# Mutating a minibinder against ribosomal protein eL18

The target is large ribosomal subunit protein eL18 from Candidatus Bathyarchaeota.

Target sequence: MKNPELVSTIRALEKASRGGAALWRALAEELKRPRRARAEVNLSRIDRHSKEGDVIAVPGKVLGSGALSHPLTIAAFSFSRTARQKIHQSDGKAITLRELLSSNVEPSRIKILK

Starting binder sequence: SLEEVVQDFARENADFIEENDADMIMIRFLDYAKELDKQGKITDDEVDQALKEMPKWLYDYENQ

Backbone model:
């Protein structure tokens, strides 16, 4: 079975980009890259580039190395089990990019990290 | 028709289809369909249907 969730996610982001927010197209373009070139971001990097309450979007996978010093909402294509656990332990939220699209978070509040 | 669009895509991208996996082929199709959409030659519903059917179509294409 190929990975239909990847293509479905890209399709949803591109449809959302028609509303004018460049964020969604930027996320879609990053996910279109070959697997070896897609983002894999550790929690330590997310922590260094974020502040409490930020909404972070990763166009790829979030890995569990490092720790978070403040609560965040992190959206990604996928999360390692360790990453998901540490995010919840820091009183944050781990959601998918599709869930972020369904949310009422204004695109201007979302920071892309790759 | 949708079948003609997919056949045209396959003809125009035959080398790419031979060299890449299904995910990359379907992503390439999305970019192809965006250009057709700009020309009014395909609808969102047709793109979504093609994506659903593309795995079977690629299998059939490779086994002809």
């Amino acid at each position: 079975m190929k990975n239909p969730e990847l293509v479905s996610t890209i399709r949803a982001l591109e449809k959302a980009s028609r509303g004018g927010a460049a964020l969604w197209r930027a996320l879609a373009e990053e996910l279109k890259r070959p697997r070896r070139a897609r983002a894999e971001v550790n929690l330590s990097r997310i922590d260094r580039h974020s502040k409490e309450g930020d909404v972070i979007a990763v166009p790829g996978k979030v890995l569990g190395s490092g720790a978070l010093s403040h609560p965040l909402t992190i959206a990604a294509f996928s999360f390692s089990r360790t990453a998901r656990q540490k995010i919840h332990q820091s009183d944050g939220k781990a959601i998918t990019l599709r869930e972020l699209l369904s949310s009422n978070v204004e695109p201007s509040r979302i920071k892309i990290l790759k | 028709s949708l079948e003609e669009v997919v056949q045209d895509f396959a003809r125009e991208n035959a080398d790419f289809i031979e060299e890449n996996d299904a995910d990359m082929i379907m992503i390439r199709f999305l970019d192809y369909a965006k250009e057709l959409d700009k020309q009014g030659k395909i609808t969102d519903d047709e793109v979504d249907q093609a994506l659903k059917e593309m795995p079977k179509w690629l299998y059939d294409y490779e086994n002809q």

All structures and binding effects here come from computation, not from measurement.

## Step 1: p.Met24Leu + p.Val47Tyr + p.Asp48Glu

Binder Met24 grazes target Lys32 and Pro34, Val47 rests against target Arg11, and Asp48 forms salt bridges with target Arg11 and Lys15. If these mutations were made, would you call the result a stronger or weaker binder?

Much weaker, by prediction, with no reliable bound arrangement. A bulky tyrosine or a longer acid may disturb the fit around target Arg11, but the three effects cannot be separated. The starting sequence remains the working design.

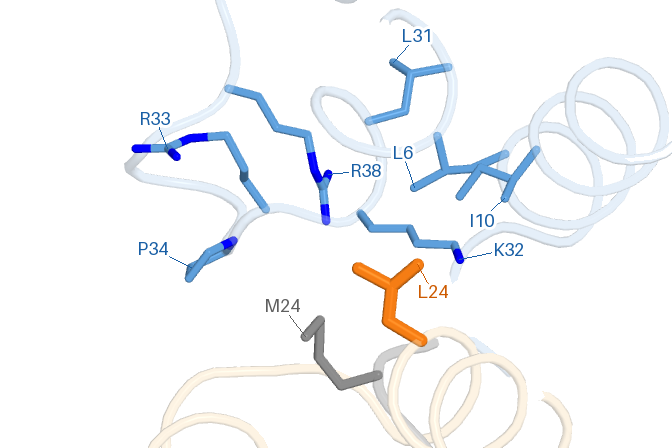
Binder mutation p.Met24Leu is shown near target Lys32, Pro34 and Arg38, with the old side chain gray, the new one orange and target residues blue. These views use one predicted model apiece and draw its polar contacts as dashes; the discussion ignores those that don't recur across predictions.

## Step 2: p.Asp44Arg

Binder Asp44 forms salt bridges with target Arg11 and Arg18, and its backbone hydrogen-bonds to that same Arg11. What is arginine here likely to do to binding?

Likely diminish it greatly. The model no longer places the binder with confidence. Reversing the charge presumably turns attraction to both target arginines into repulsion, and the mutation is dropped.

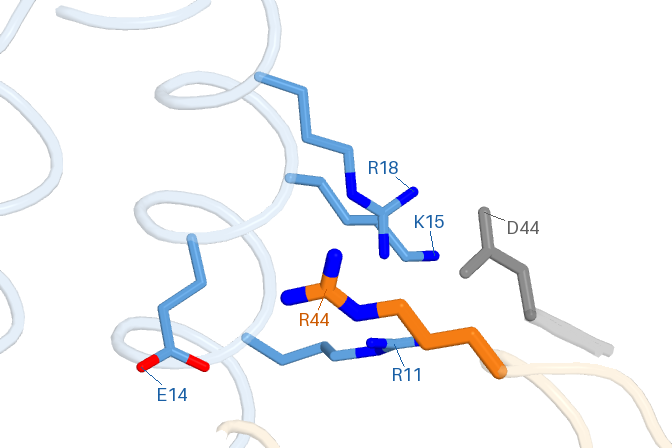
Binder mutation p.Asp44Arg is shown with target Arg11, Glu14, Lys15 and Arg18.

## Step 3: p.Asp23Ser + p.Met26Leu + p.Leu30Trp

Binder Asp23 lies against target Asn3 and Met26 against target Val7, while Leu30 brushes target Val7, Ile10, Arg11 and Glu14. How would these mutations change the interaction?

They are predicted to weaken it severely, leaving no dependable complex, and are discarded. Tryptophan may be too large to fit beside the target helix, though either accompanying mutation could also be responsible.

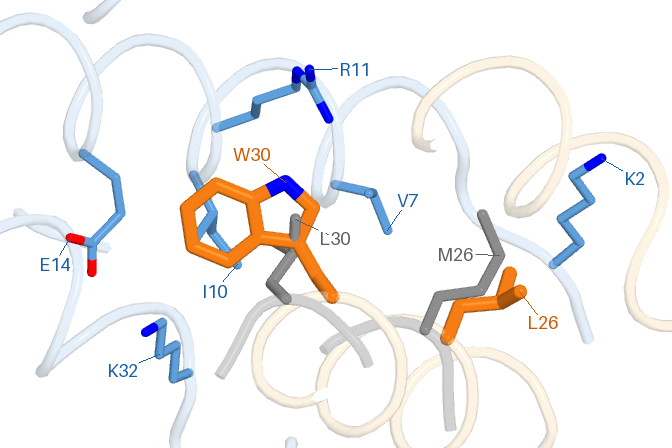
Binder mutations p.Leu30Trp + p.Met26Leu appear with target Val7, Ile10, Arg11 and Glu14.

## Step 4: p.Ile27Trp + p.Leu30Met + p.Val47His

Binder Ile27 nestles against target Ile10 and Lys32, Leu30 skims the target helix around Val7 and Arg11, and Val47 contacts target Arg11. How does this variant compare with the working design?

It probably underperforms by a wide margin, and its position on the target is uncertain. Replacing compact branched side chains with rings could crowd the interface, but no single mutation can be blamed. None is kept.

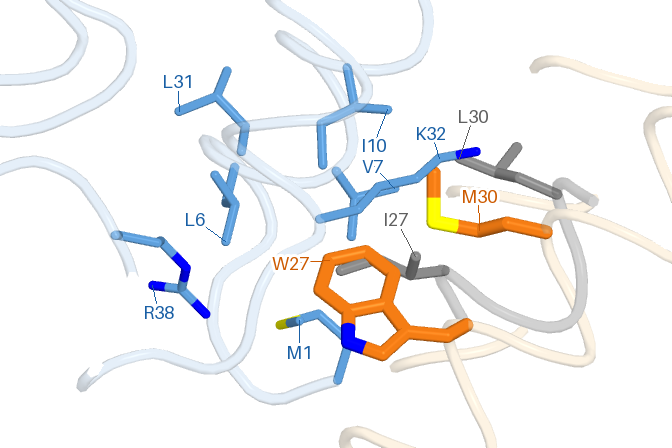
Binder mutations p.Ile27Trp + p.Leu30Met appear with target Leu6, Val7, Ile10 and Lys32.

## Step 5: p.Asp48Thr

Binder Asp48 pairs with the positive charges of target Arg11 and Lys15. What verdict would you give threonine here?

Unfavorable: predicted binding falls steeply, and no convincing complex emerges. Threonine is neutral and cannot replace either salt bridge, which suggests that the acid is an important anchor. Asp48 stays.

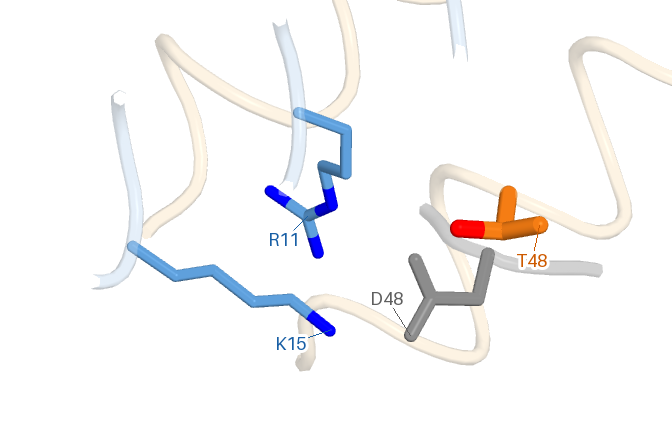
Binder mutation p.Asp48Thr is shown with target Ser8, Arg11 and Lys15.

## Step 6: p.Asp23Leu + p.Lys34Tyr + p.Asp48Trp

Binder Asp23 contacts target Asn3, Lys34 forms a salt bridge with target Glu14, and Asp48 pairs with target Arg11 and Lys15. Should you expect these mutations to leave binding intact, or change it?

Expect a large change for the worse, with no trustworthy placement of the binder. Losing the acid at position 48 may be enough, as step 5 suggests, and losing the Lys34 bridge could add to the cost. The working design is unchanged.

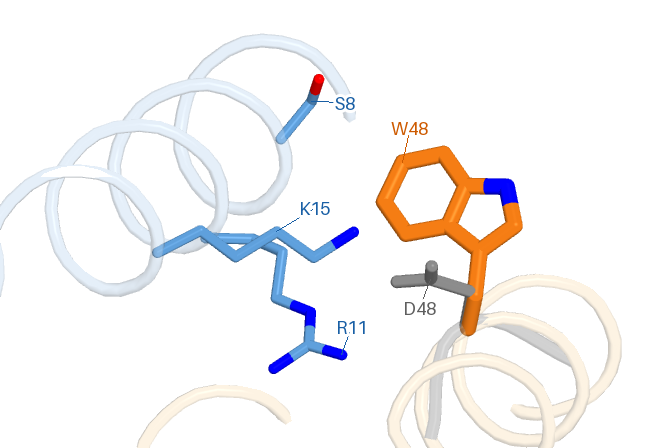
Binder mutation p.Asp48Trp is shown with target Ser8, Arg11 and Lys15.

## Step 7: p.Glu62Phe

Binder Glu62, near the end of the third helix, has no lasting contact with the target. With phenylalanine here, would you call the binder stronger or weaker?

Stronger, by prediction, and this becomes the working design. Phe62 makes no persistent contact either, and binder Leu51 loses its packing against target Arg11. The contacts do not explain the gain.

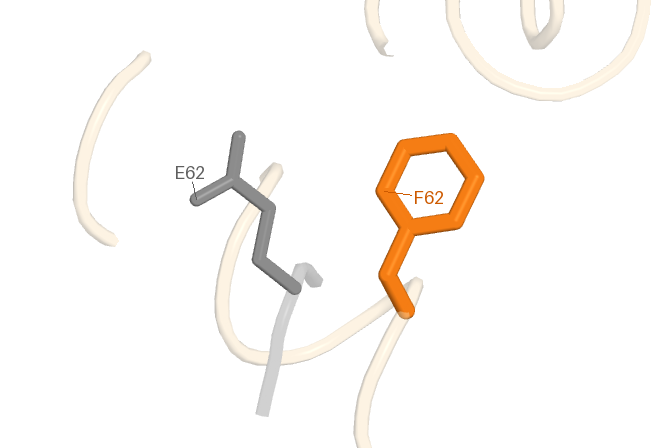
Binder mutation p.Glu62Phe is shown with no target residue close enough to draw.

## Step 8: p.Met24Gln + p.Asp31Glu + p.Lys56Glu

Binder Met24 lightly contacts target Lys32, Arg33, Pro34 and Arg38. Binder Asp31 forms a salt bridge with target Lys32 while sitting near the like-charged target Glu14, and binder Lys56 has no regular partner. What are these mutations likely to do to binding?

Likely diminish it sharply. The complex becomes poorly defined, and the set is dropped. A longer acid at position 31 might shift the balance from attraction toward repulsion, but that mutation is not tested alone.

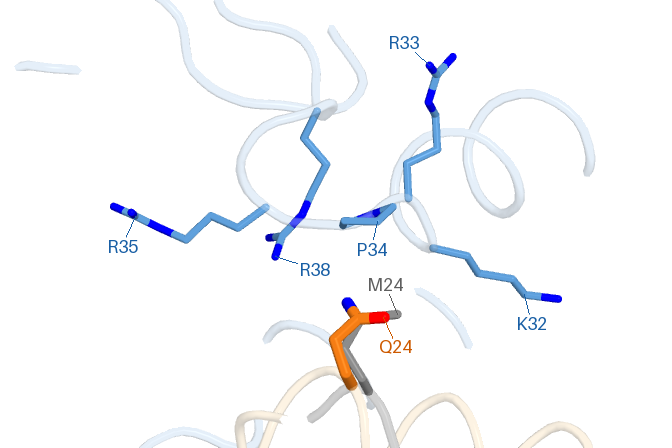
Binder mutation p.Met24Gln appears with target Lys32, Arg33, Pro34 and Arg38.

## Step 9: p.Tyr59His

Binder Tyr59, in the third helix, makes no consistent target contact. How would histidine change the interaction?

It likely wouldn't change it much. His59 also lacks a steady partner, which fits the similar prediction. The working design retains Tyr59.

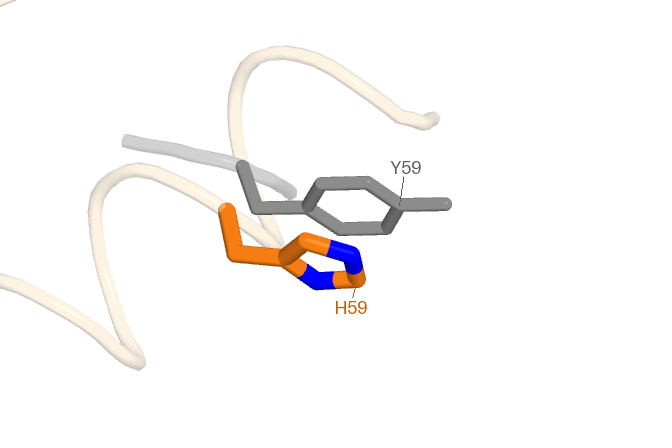
Binder mutation p.Tyr59His is shown with no target residue within drawing range.

## Step 10: p.Asp23Leu + p.Ile27Leu + p.Asp48Ile

In the working design, binder Asp23 lies against target Lys2 and Asn3 and hydrogen-bonds to their backbone. Binder Ile27 contacts target Ile10 and Lys32, and Asp48 bridges to target Arg11 and Lys15. How does the variant compare?

It probably falls far short of the working design, with no credible docking, and is set aside. Hydrocarbon side chains can supply neither the hydrogen bonds nor the salt bridges, and the loss at position 48 may again suffice.

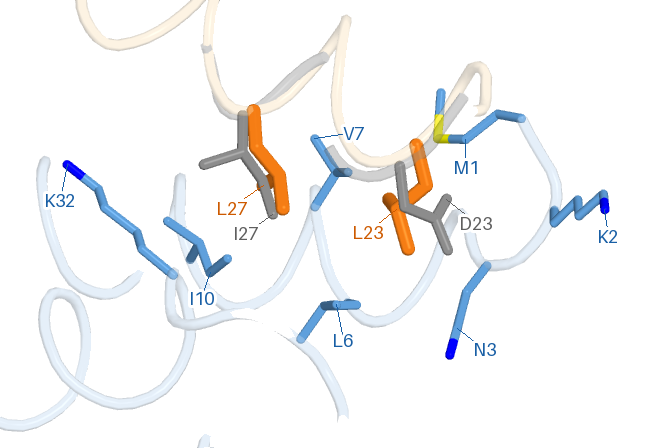
Binder mutations p.Asp23Leu + p.Ile27Leu appear with target Lys2, Asn3, Ile10 and Lys32.

## Step 11: p.Glu4Lys + p.Gln7Asp + p.Gln49Glu

Binder Glu4 and Gln7 lie in the first helix and Gln49 in the third, all without stable target contacts. What verdict would you give these mutations?

Neutral: predicted binding is about flat, and they are not carried forward. The new side chains do not engage the target either, which may explain their tolerance. Elsewhere, binder Asp23 trades packing against target Asn3 for a salt bridge with target Arg38, and binder Leu51 regains contact with target Arg11.

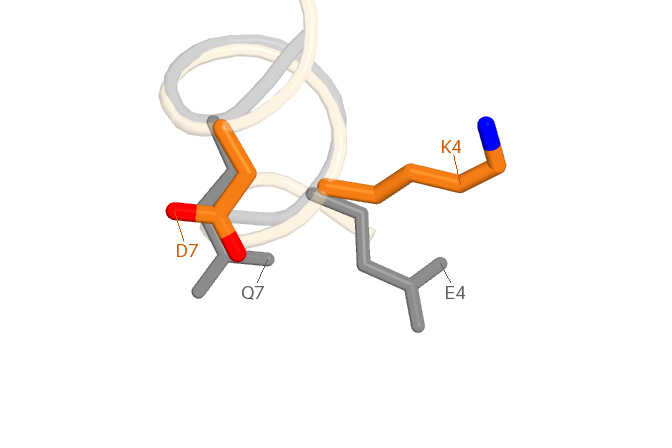
Binder mutations p.Glu4Lys + p.Gln7Asp are shown with no target residue near enough to include.

## Step 12: p.Asp31Tyr + p.Asp37Ala + p.Val47Arg

Binder Asp31 pairs with target Lys32 near target Glu14, Asp37 just reaches target Arg18, and Val47 leans on target Arg11. Should you expect binding to stay intact, or change?

Expect it to change greatly for the worse. No bound arrangement is well supported, and the set is rejected. Removing two acids and adding an arginine plausibly suits this positively charged surface poorly, although each mutation's share is unknown.

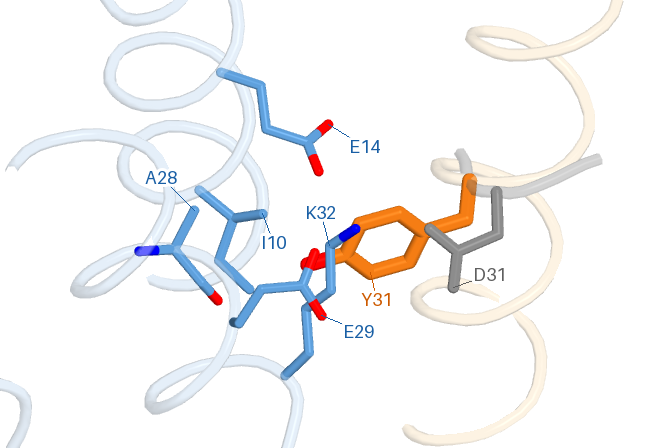
Binder mutation p.Asp31Tyr is shown with target Ile10, Glu14 and Lys32.

## Step 13: p.Asp23Asn + p.Ile27Leu + p.Asp31Ala

Binder Asp23 hydrogen-bonds to the backbone of target Lys2 and Asn3, Ile27 sits against target Ile10 and Lys32, and Asp31 pairs with that lysine. Would you call the mutated binder stronger or weaker?

Far weaker, as computed, and too uncertain in position to assign contacts. Lost negative charge, including the bridge to target Lys32, is one possible cause, and altered branching at position 27 is another. The working design stands.

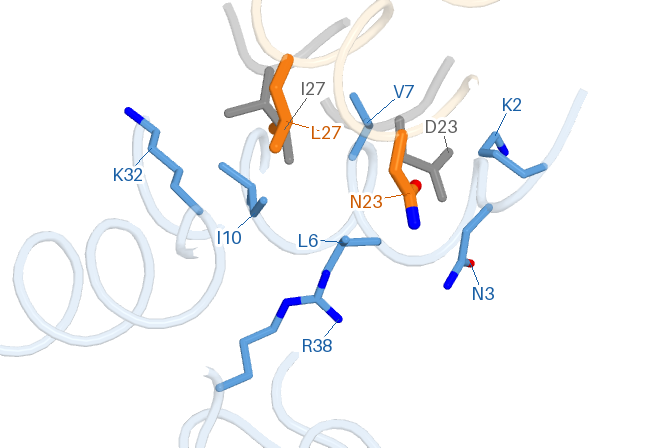
Binder mutations p.Asp23Asn + p.Ile27Leu appear with target Lys2, Asn3, Ile10 and Lys32.

## Step 14: p.Ile27Tyr + p.Asp48Leu + p.Leu51Thr

Binder Ile27 touches target Ile10 and Lys32, Asp48 pairs with target Arg11 and Lys15, and Leu51 now rests against target Val7. What are these mutations likely to do to binding?

Likely reduce it drastically. The model finds no reliable complex, so none is retained. The salt bridges from position 48 are again impossible, and the more polar residues at 27 and 51 may also spoil hydrophobic packing.

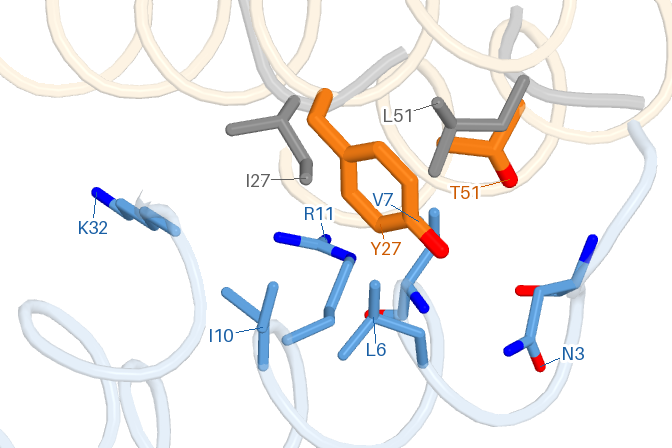
Binder mutations p.Ile27Tyr + p.Leu51Thr appear with target Val7, Ile10, Arg11 and Lys32.

## Step 15: p.Met24Glu + p.Asp37Glu + p.Val47Ile

Binder Met24 grazes target Lys32, Arg33, Pro34 and Arg38, Asp37 brushes target Arg18, and Val47 contacts target Arg11. How would these mutations change the interaction?

They are predicted to weaken it and are not adopted. Glu24 only skims target Pro34, Arg35 and Arg38, while Glu37 and Ile47 keep their predecessors' contacts. Binder Asp23 loses its hydrogen bond and packing with target Asn3. The cause is unclear, but extra negative charge evidently does not guarantee a gain.

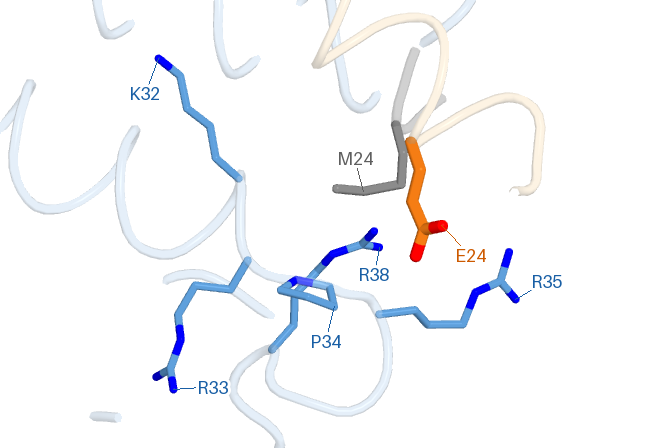
Binder mutation p.Met24Glu is shown with target Pro34, Arg35 and Arg38.

## Step 16: p.Asp37Glu + p.Pro55Ala + p.Tyr59His

Binder Asp37 has a glancing contact with target Arg18, while binder Pro55 and Tyr59, both in the third helix, have no lasting partners. How does this variant compare with the working design?

It probably outperforms it by a wide margin, and all three mutations are carried forward. Ala55 grazes target Lys2, whereas Glu37 and His59 make no steady contact. Binder Leu30 now settles against target Val7 and Arg11, and binder Leu51 against that arginine too, although binder Asp23 loses its hold on target Asn3.

Proline lacks the backbone NH used in helical hydrogen bonding, so alanine may let the helix seat better. That is an inference: p.Tyr59His alone is neutral and p.Asp37Glu also occurs in an unfavorable set, but p.Pro55Ala is not isolated.

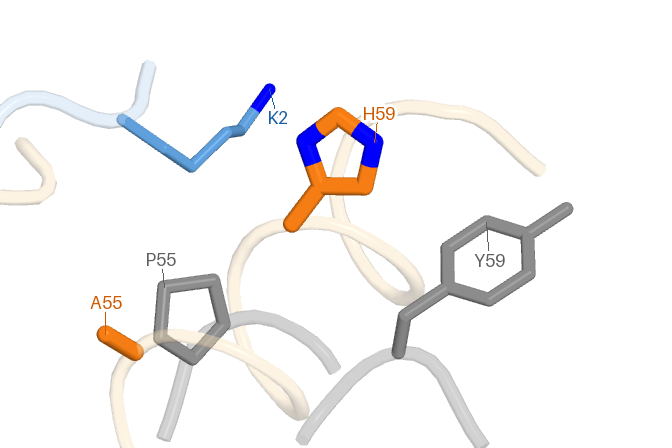
Binder mutations p.Pro55Ala + p.Tyr59His appear with target Lys2.

## Step 17: p.Ala55Tyr

Binder Ala55 makes only a faint contact with target Lys2. What verdict would you give tyrosine here?

Unfavorable: predicted binding drops sharply, and Ala55 stays. Yet Tyr55 lies against target Met1, Asn3 and Pro4 and hydrogen-bonds to the backbone of that asparagine, while binder Leu51 gains contact with target Val7. These added contacts do not explain the loss. Accommodating the large ring may strain the fit at the target's N-terminus.

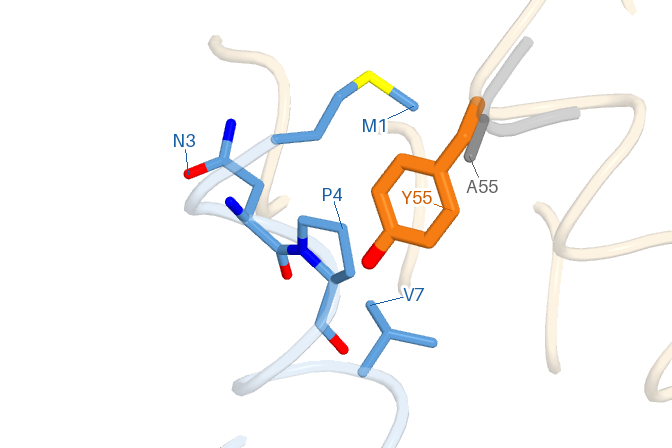
Binder mutation p.Ala55Tyr is shown with target Met1, Asn3, Pro4 and Val7.

## Step 18: p.Glu4Gln + p.Lys52Leu + p.Phe62Leu

Binder Glu4, Lys52 and Phe62 all lack persistent target contacts. Should you expect these mutations to leave binding intact, or change it?

Expect a change for the better, and the variant becomes the working design. The backbone of Leu52 hydrogen-bonds to target Asn3, while Gln4 and Leu62 remain without partners. A backbone bond does not require leucine, so any benefit may be indirect, and no single mutation earns the credit. An aromatic ring at position 62 appears dispensable.

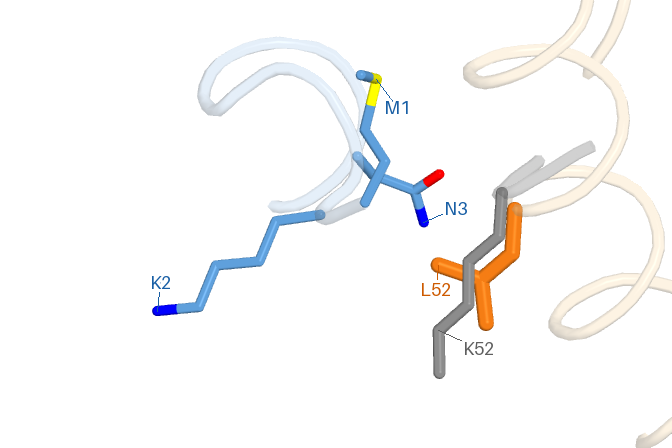
Binder mutation p.Lys52Leu is shown with target Met1, Lys2 and Asn3.

## The final design and what the target wants

The best design overall comes from step 18 and is predicted to bind far better than the start. It carries p.Glu4Gln + p.Asp37Glu + p.Lys52Leu + p.Pro55Ala + p.Tyr59His + p.Glu62Leu.

Final binder sequence: SLEQVVQDFARENADFIEENDADMIMIRFLDYAKELEKQGKITDDEVDQALLEMAKWLHDYLNQ

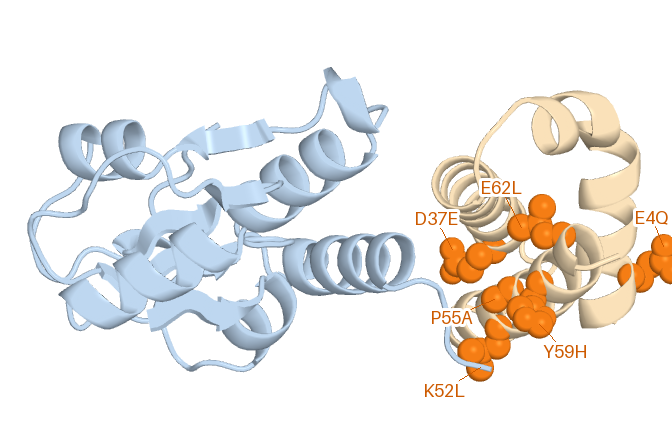
The whole final complex shows the target in pale blue and the binder in pale orange, with side chains that differ from the start as orange spheres.

The predictions most clearly favor acids at binder positions 44 and 48, facing target Arg11, Lys15 and Arg18. Arginine at 44 or threonine at 48 is enough to collapse modelled binding. Binder Asp31 and Lys34 add salt bridges to target Lys32 and Glu14, respectively, though their importance is tested only in combinations.

Beside these charges, the favored design has moderately sized hydrophobic residues. Binder Met26 meets target Pro4 and Val7, Ile27 meets target Ile10 and Lys32, and Leu30 meets target Val7 and joins binder Val47 and Leu51 around target Arg11. Toward the target's N-terminus, binder Asp23 contacts target Leu6, the Leu52 backbone bonds to target Asn3, and His59 rests against target Met1.

Every predicted gain comes from positions that had little or no target contact, and each includes a mutation late in the third helix. The predictions therefore favor preserving the central interface and adjusting its edge, with a small, helix-friendly alanine at 55. They disfavor removing the anchoring acids, placing tyrosine at 55 and, less certainly, putting bulky rings into the hydrophobic patch.